# A minibinder and the surface of an SCO family protein

Our target was an SCO family protein: MAMFFLVLWLAAVPAAGQDAGVEVGSEVPDFTLVDQDSRSVSLKAFRGKVVLVTFLYTKCPFPDKCPMIAQKLGQTRELIDSLKDGRKEFQVISITLDPERDTPEALKAYARGNDKAFPNWTFLTGKPEQIARVTALFGVVYWKEKGIIEHNLRTAIIDRKGRLHTLLRGSDWKAGEIAARIKAVLEQKS

The starting design was a 63-residue minibinder: SVRERHRQDLAALGLLALLNAVTAAGDSPENVAEIAALRKILRPMMEESDKPAVDTPEELARQ

Co-folded model of the target and the binder:
């Protein structure tokens, strides 16, 4: 019974297979989610900017995971904001893995409480199926287990044309290294 | 070949998107046990794939 349903379910979810293939160098398929101010936000709204995409959830209990990554992102943003036009041409996007608990209001409170309420830092939530599709574009797997969300770590740099330029796996990166990559992408001519 | 690797990567991402979609859909008791068994199989594979690496067009072309 269970194996039969899983096979039929695989056949009945062709959209998941269609959306699974963002190749480095290719345009990231557009998506629309909801930000911390309850506004509809599409990835293509950031064309012309270099975009740094990460994933989190506000109730992560591990200080050496989501909070440490968020700290490194803050350092990265600060370095880029110090460049001429950097703040205007650079965007951070943090997408929740826990849309059921991370409402727009929860994301807004999180940003304010953790000193991450900046104009160029957007926090996104949405329907669970939207989150499942967007996470797969970046190779993120996640699931809830005993109140904790298990997930792998991905950080993506999207260029001004909306193409996936850099995909970082894991958390063993330094803010200075990522800022240098972002600066180089900001300086690319189309 | 690069084409064969690309097709294999797309197939793996397709399964990944399906796993995420099943997780997003599931509070059903029948699905919970199946999902838990699948996660035990996929967790060590996910952790291996999460080892530090940087993918850019130039880096992938060298491989």

The site spanned the target's strands around W143 and L167, its loop from A20 to G25, and nearby helical residues such as L10 and A136. Every structure and effect here was computed, by predicting the complex and assessing its interface, and none was measured.

Each variant was made from the best design so far, which I will call the parent. The starting design had no reliable placement on the target.

## The binder's loop and helices

We began with P to T at position 52, in a binder loop with no dependable contacts. The substitution was predicted to leave the complex about unchanged. The binder still could not be placed, and the parent stayed.

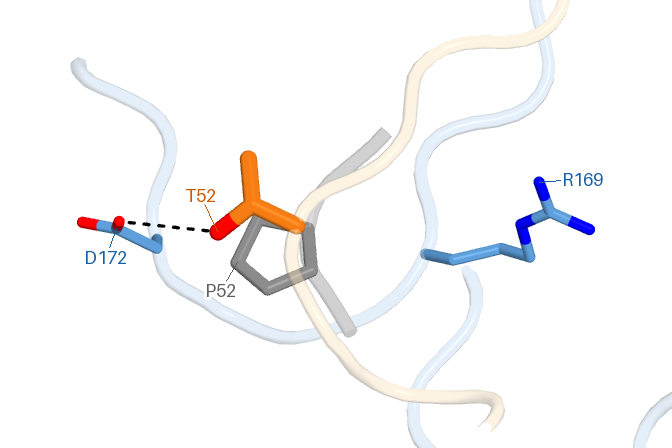
P to T at position 52, with the old side chain gray, the new one orange, and target residues R169 and D172 blue. Throughout, dashed lines are the polar contacts of just the one model drawn; some don't hold up in repeat predictions, and the text doesn't count them.

Next came L to T at position 19 and L to I at position 60, in the first and third helices, again without known partners. Against the parent, the computed outcome was flat for binding. No trustworthy pose emerged, and neither was kept.

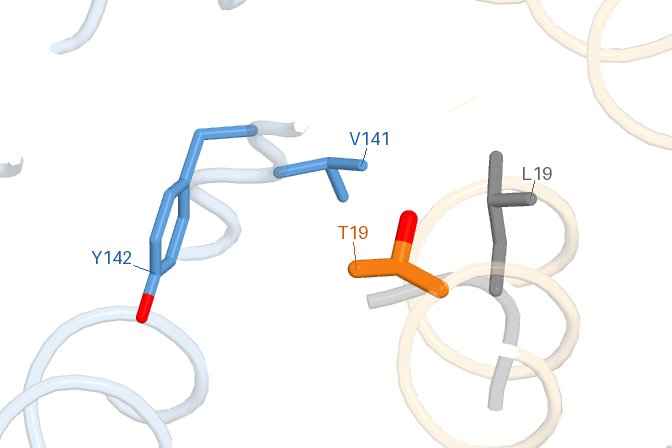
L to T at position 19, with target residues V141 and Y142.

Then came L to S at position 13, in the still unplaced first helix. In this variant, predicted recognition of the target was better. S13 rested against the target's A20 and hydrogen-bonded to the backbone of G21, which may have helped settle this particular pose. This became the parent.

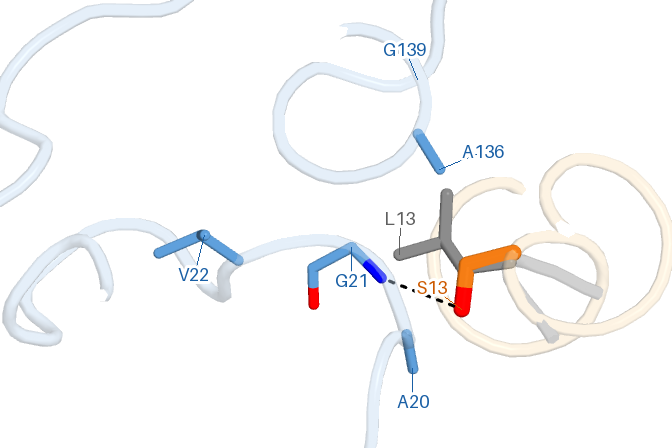
L to S at position 13, with target residues A20, G21, V22, A136 and G139.

## The binder's strand and its surroundings

The next variant combined E to R at position 30 with V to T at position 54. E30 had no steady partner, while V54, in the binder's strand, lay against the target's L168 and R181. The pair was predicted to stabilize the complex greatly, and both were carried forward.

R30 made no lasting contact, and T54 kept only L168. The pose shifted, bringing binder residues H6, D9 and L16 against the target's G21, G139 and Y142, respectively, while H6 left V24. Threonine favors strands and may suit a partly exposed position, but neither substitution was tested alone.

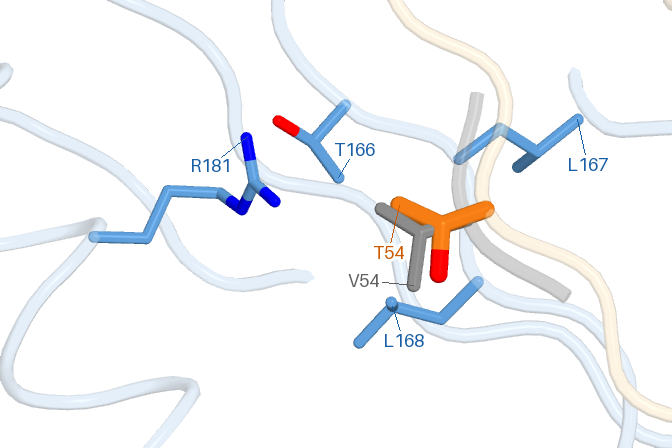
V to T at position 54, with target residues T166, L167, L168 and R181.

L to R at position 10 came with D to L at position 55. The binder's L10 had touched the target's A20, while D55 had a backbone hydrogen bond with L167 and a salt bridge with R169. The computed outcome was strongly negative for binding. No reliable pose remained, perhaps because a nonpolar contact and a charge pair were disturbed together.

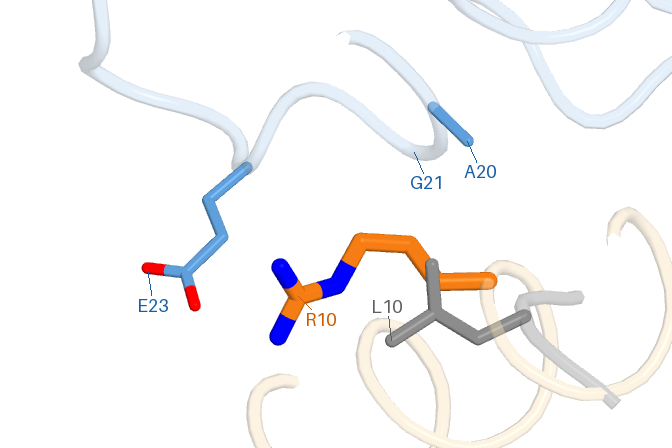
L to R at position 10, with the variant laid onto the parent's pose beside target residues A20, G21 and E23.

L to F at position 15 was paired with L to M at position 60. L15 had grazed the target's L10, and L60 had sat against its V24. Predicted recognition was far poorer, and the binder lost its defined placement. Both replacements were hydrophobic, so shape may have mattered at either position.

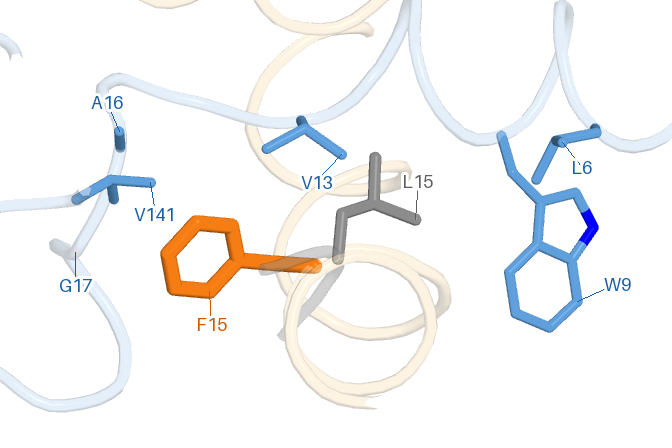
L to F at position 15, with target residues including L6, W9, V13 and V141.

Next were I to F at position 41 and T to Y at position 56. I41 had brushed the target's L6, and T56 had lightly touched V24, H165, T166 and R181. The pair was predicted to destabilize the complex severely. In a shifted pose, F41 met the target's W9, Y56 had no steady partner, and binder R5 and H6 lost contacts with R169 and G21. The larger rings may not have fitted the earlier arrangement.

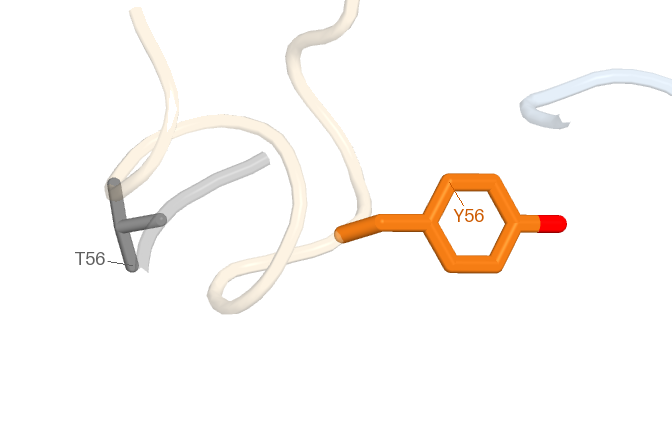
T to Y at position 56, with the parent laid onto the new pose and no target residue close enough to draw.

## The first and second helices

L to Q at position 10 came with D to N at position 50. Binder L10 had touched the target's A20; D50 had nestled against N152 and L153, hydrogen-bonding to the latter's backbone. The computed outcome was strongly negative for binding, with no dependable pose. Losing either leucine's nonpolar surface or aspartate's charge could have been responsible.

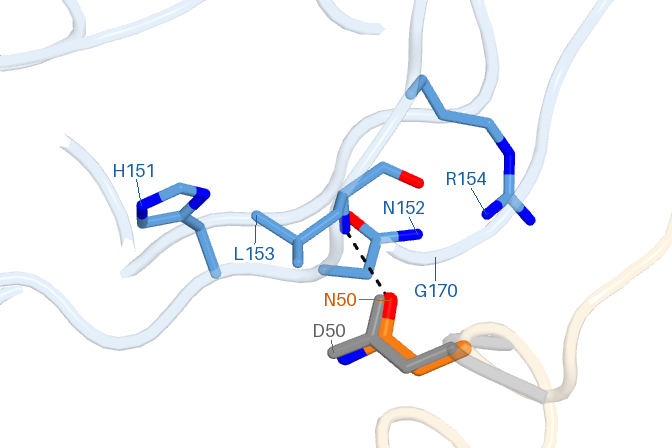
D to N at position 50, with target residues H151, N152, L153, R154 and G170.

Another variant joined H to K at position 6 with D to L at position 50. H6 had leaned on the target's G21 and E23, and D50 on N152 and L153. Predicted recognition was much poorer. K6 formed a salt bridge with E23, but L50 made no steady contact. The pose moved, and binder E48 reached the target's R154 while R39 and R43 lost contacts with E145. Leucine's inability to form side-chain hydrogen bonds may have unseated the second helix.

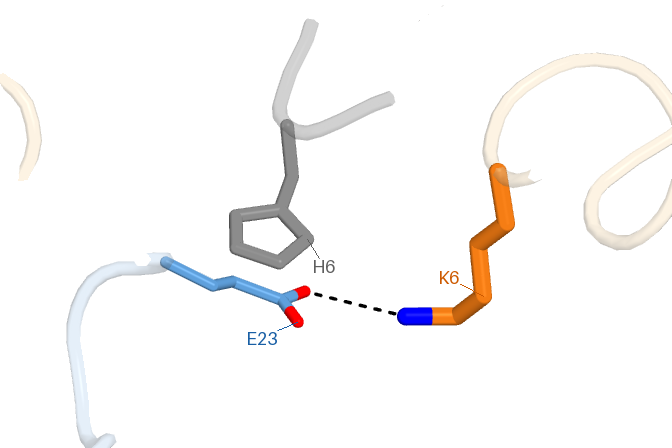
H to K at position 6, with the parent laid onto the new pose beside target residue E23.

Then came S to L at position 13, with E to I at position 34. By now S13 only skimmed the target's A136 and V141, and E34 had no steady partner. The pair was predicted to stabilize the complex, giving a new parent.

The restored L13 packed against A20, A136 and G139, while I34 made no lasting contact. Binder H6 and L16 lost their packing against G21 and Y142. Why would a reversal help? The pose had shifted since serine was introduced, perhaps favoring a nonpolar side chain here, although I34 may also have contributed.

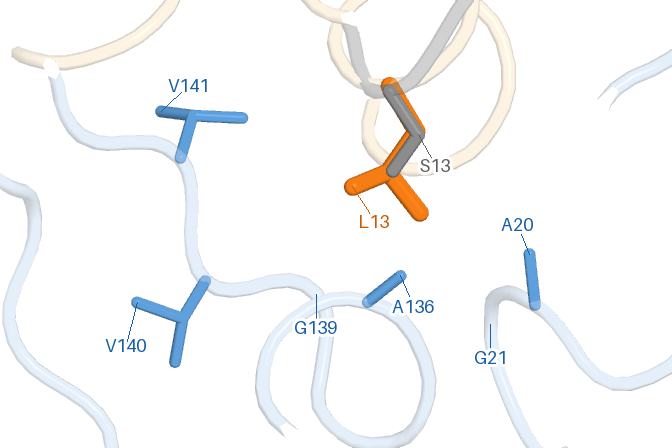
S to L at position 13, with target residues including A20, A136 and G139.

L to R at position 15 accompanied L to I at position 42. These leucines had rested on the target's L10 and W143, respectively. The computed outcome was strongly negative for binding, and the binder could no longer be placed. A charge beside a hydrophobic partner, or altered branching against tryptophan, plausibly spoiled the fit.

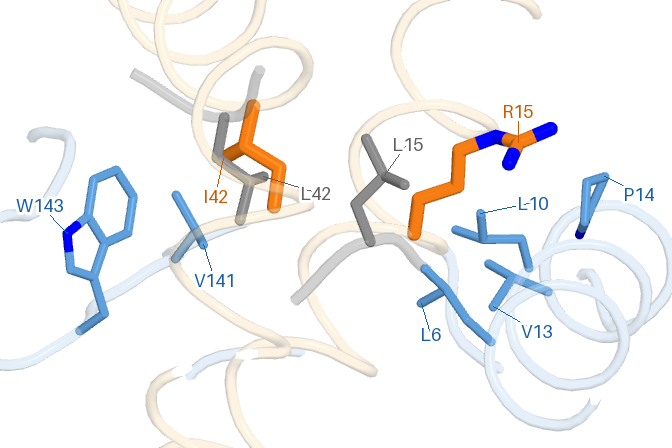
L to R at position 15 and L to I at position 42, with target residues including L10, V141 and W143.

A to E at position 37 replaced a second-helix residue with no steady target contact. Predicted recognition was intact. Glutamate found no partner either, which probably explains the indifference, and the parent stayed.

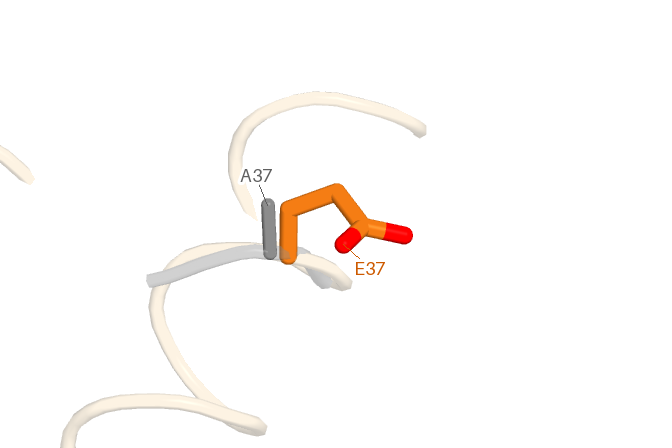
A to E at position 37, with no target residue close enough to draw.

## Along the helices and strand

R to I at position 39 came with D to A at position 55. R39 had touched the target's W143, hydrogen-bonded to K144's backbone and formed a salt bridge with E145; D55 had held L167 and R169. The pair was predicted to destabilize the complex greatly.

I39 still lay against W143 and E145, but without the polar bonds. A55 lost steady contact, and binder A53 lost its backbone pairing with R169. The two salt bridges may have helped align these segments, though their contributions were not separated.

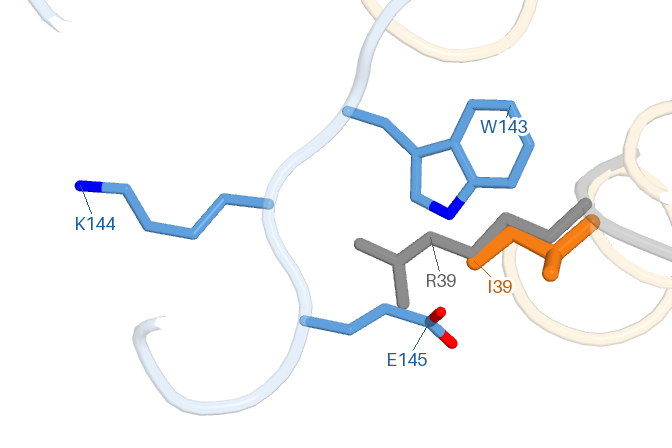
R to I at position 39, with target residues W143, K144 and E145.

A to D at position 17 was combined with A to E at position 37; neither alanine had a steady partner. The computed outcome was flat for binding. D17 just grazed the target's A16 and E37 remained free, apparently adding little. Neither was kept.

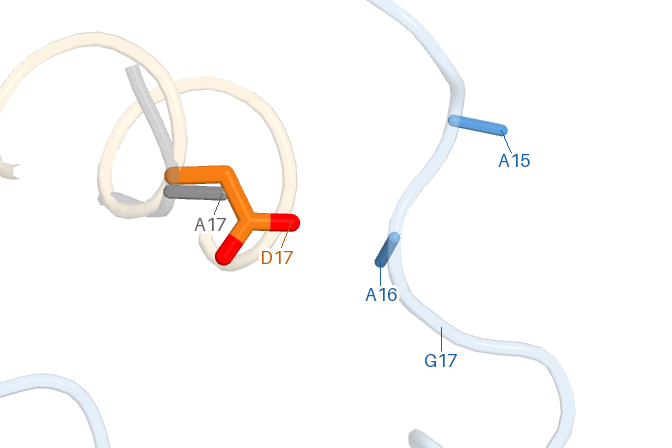
A to D at position 17, with target residues A15, A16 and G17.

T to E at position 23 also came with A to E at position 37, both at positions without steady contacts. Predicted recognition was about the same, so the parent stayed. Neither glutamate engaged the target, and binder L19 lost its contact with W143 at no evident cost.

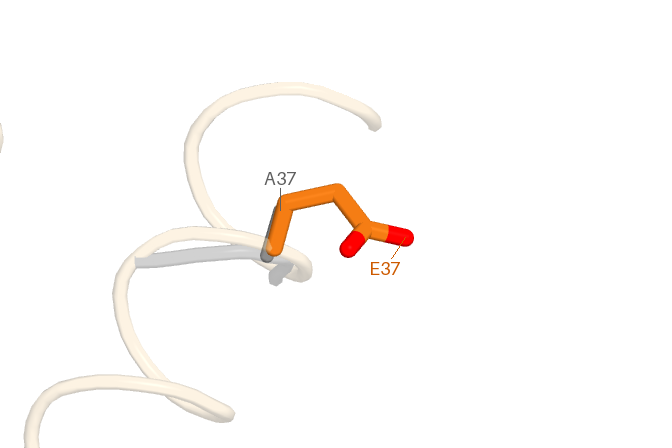
A to E at position 37, with no target residue near enough to show.

## What this target wants from a binder

The best design was the variant that restored L13 and introduced I34: SVRERHRQDLAALGLLALLNAVTAAGDSPRNVAIIAALRKILRPMMEESDKPATDTPEELARQ

Its predicted interface was confident and far better than the start's. It differed by E to R at position 30, E to I at position 34 and V to T at position 54. Of these, only T54 steadily touched the target, so direct contacts did not fully explain the gain.

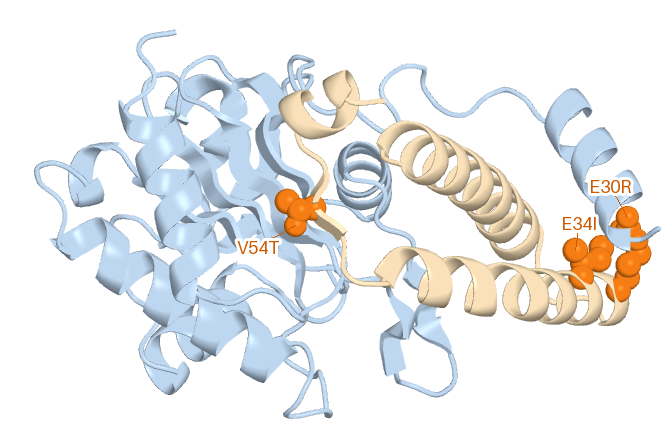
The final complex, with the target pale blue, the binder pale orange, and side chains that differ from the start as orange spheres.

So what did the predictions favor? For nonpolar packing, they favored binder leucines: L13 against the target's A20 and A136 in the final pose, L15 against L10, L42 against W143, and L60 against V24. Binder M46 also lay across V141 and W143.

Around that packing, they favored complementary charges, with binder R39 and R43 facing the target's E145, and D9, D50 and D55 facing R154 or R169. The binder's short strand paired its backbone with L167 and R169, placing T54 against L168.

The predictions disfavored variants that removed the charges at binder positions 39, 50 or 55, made position 10 polar, put arginine at 15, or introduced aromatic bulk at 15, 41 or 56. Each of these changes came with a second substitution, so individual blame remained uncertain. Adding acidic side chains at positions 17, 23 and 37 brought no predicted benefit.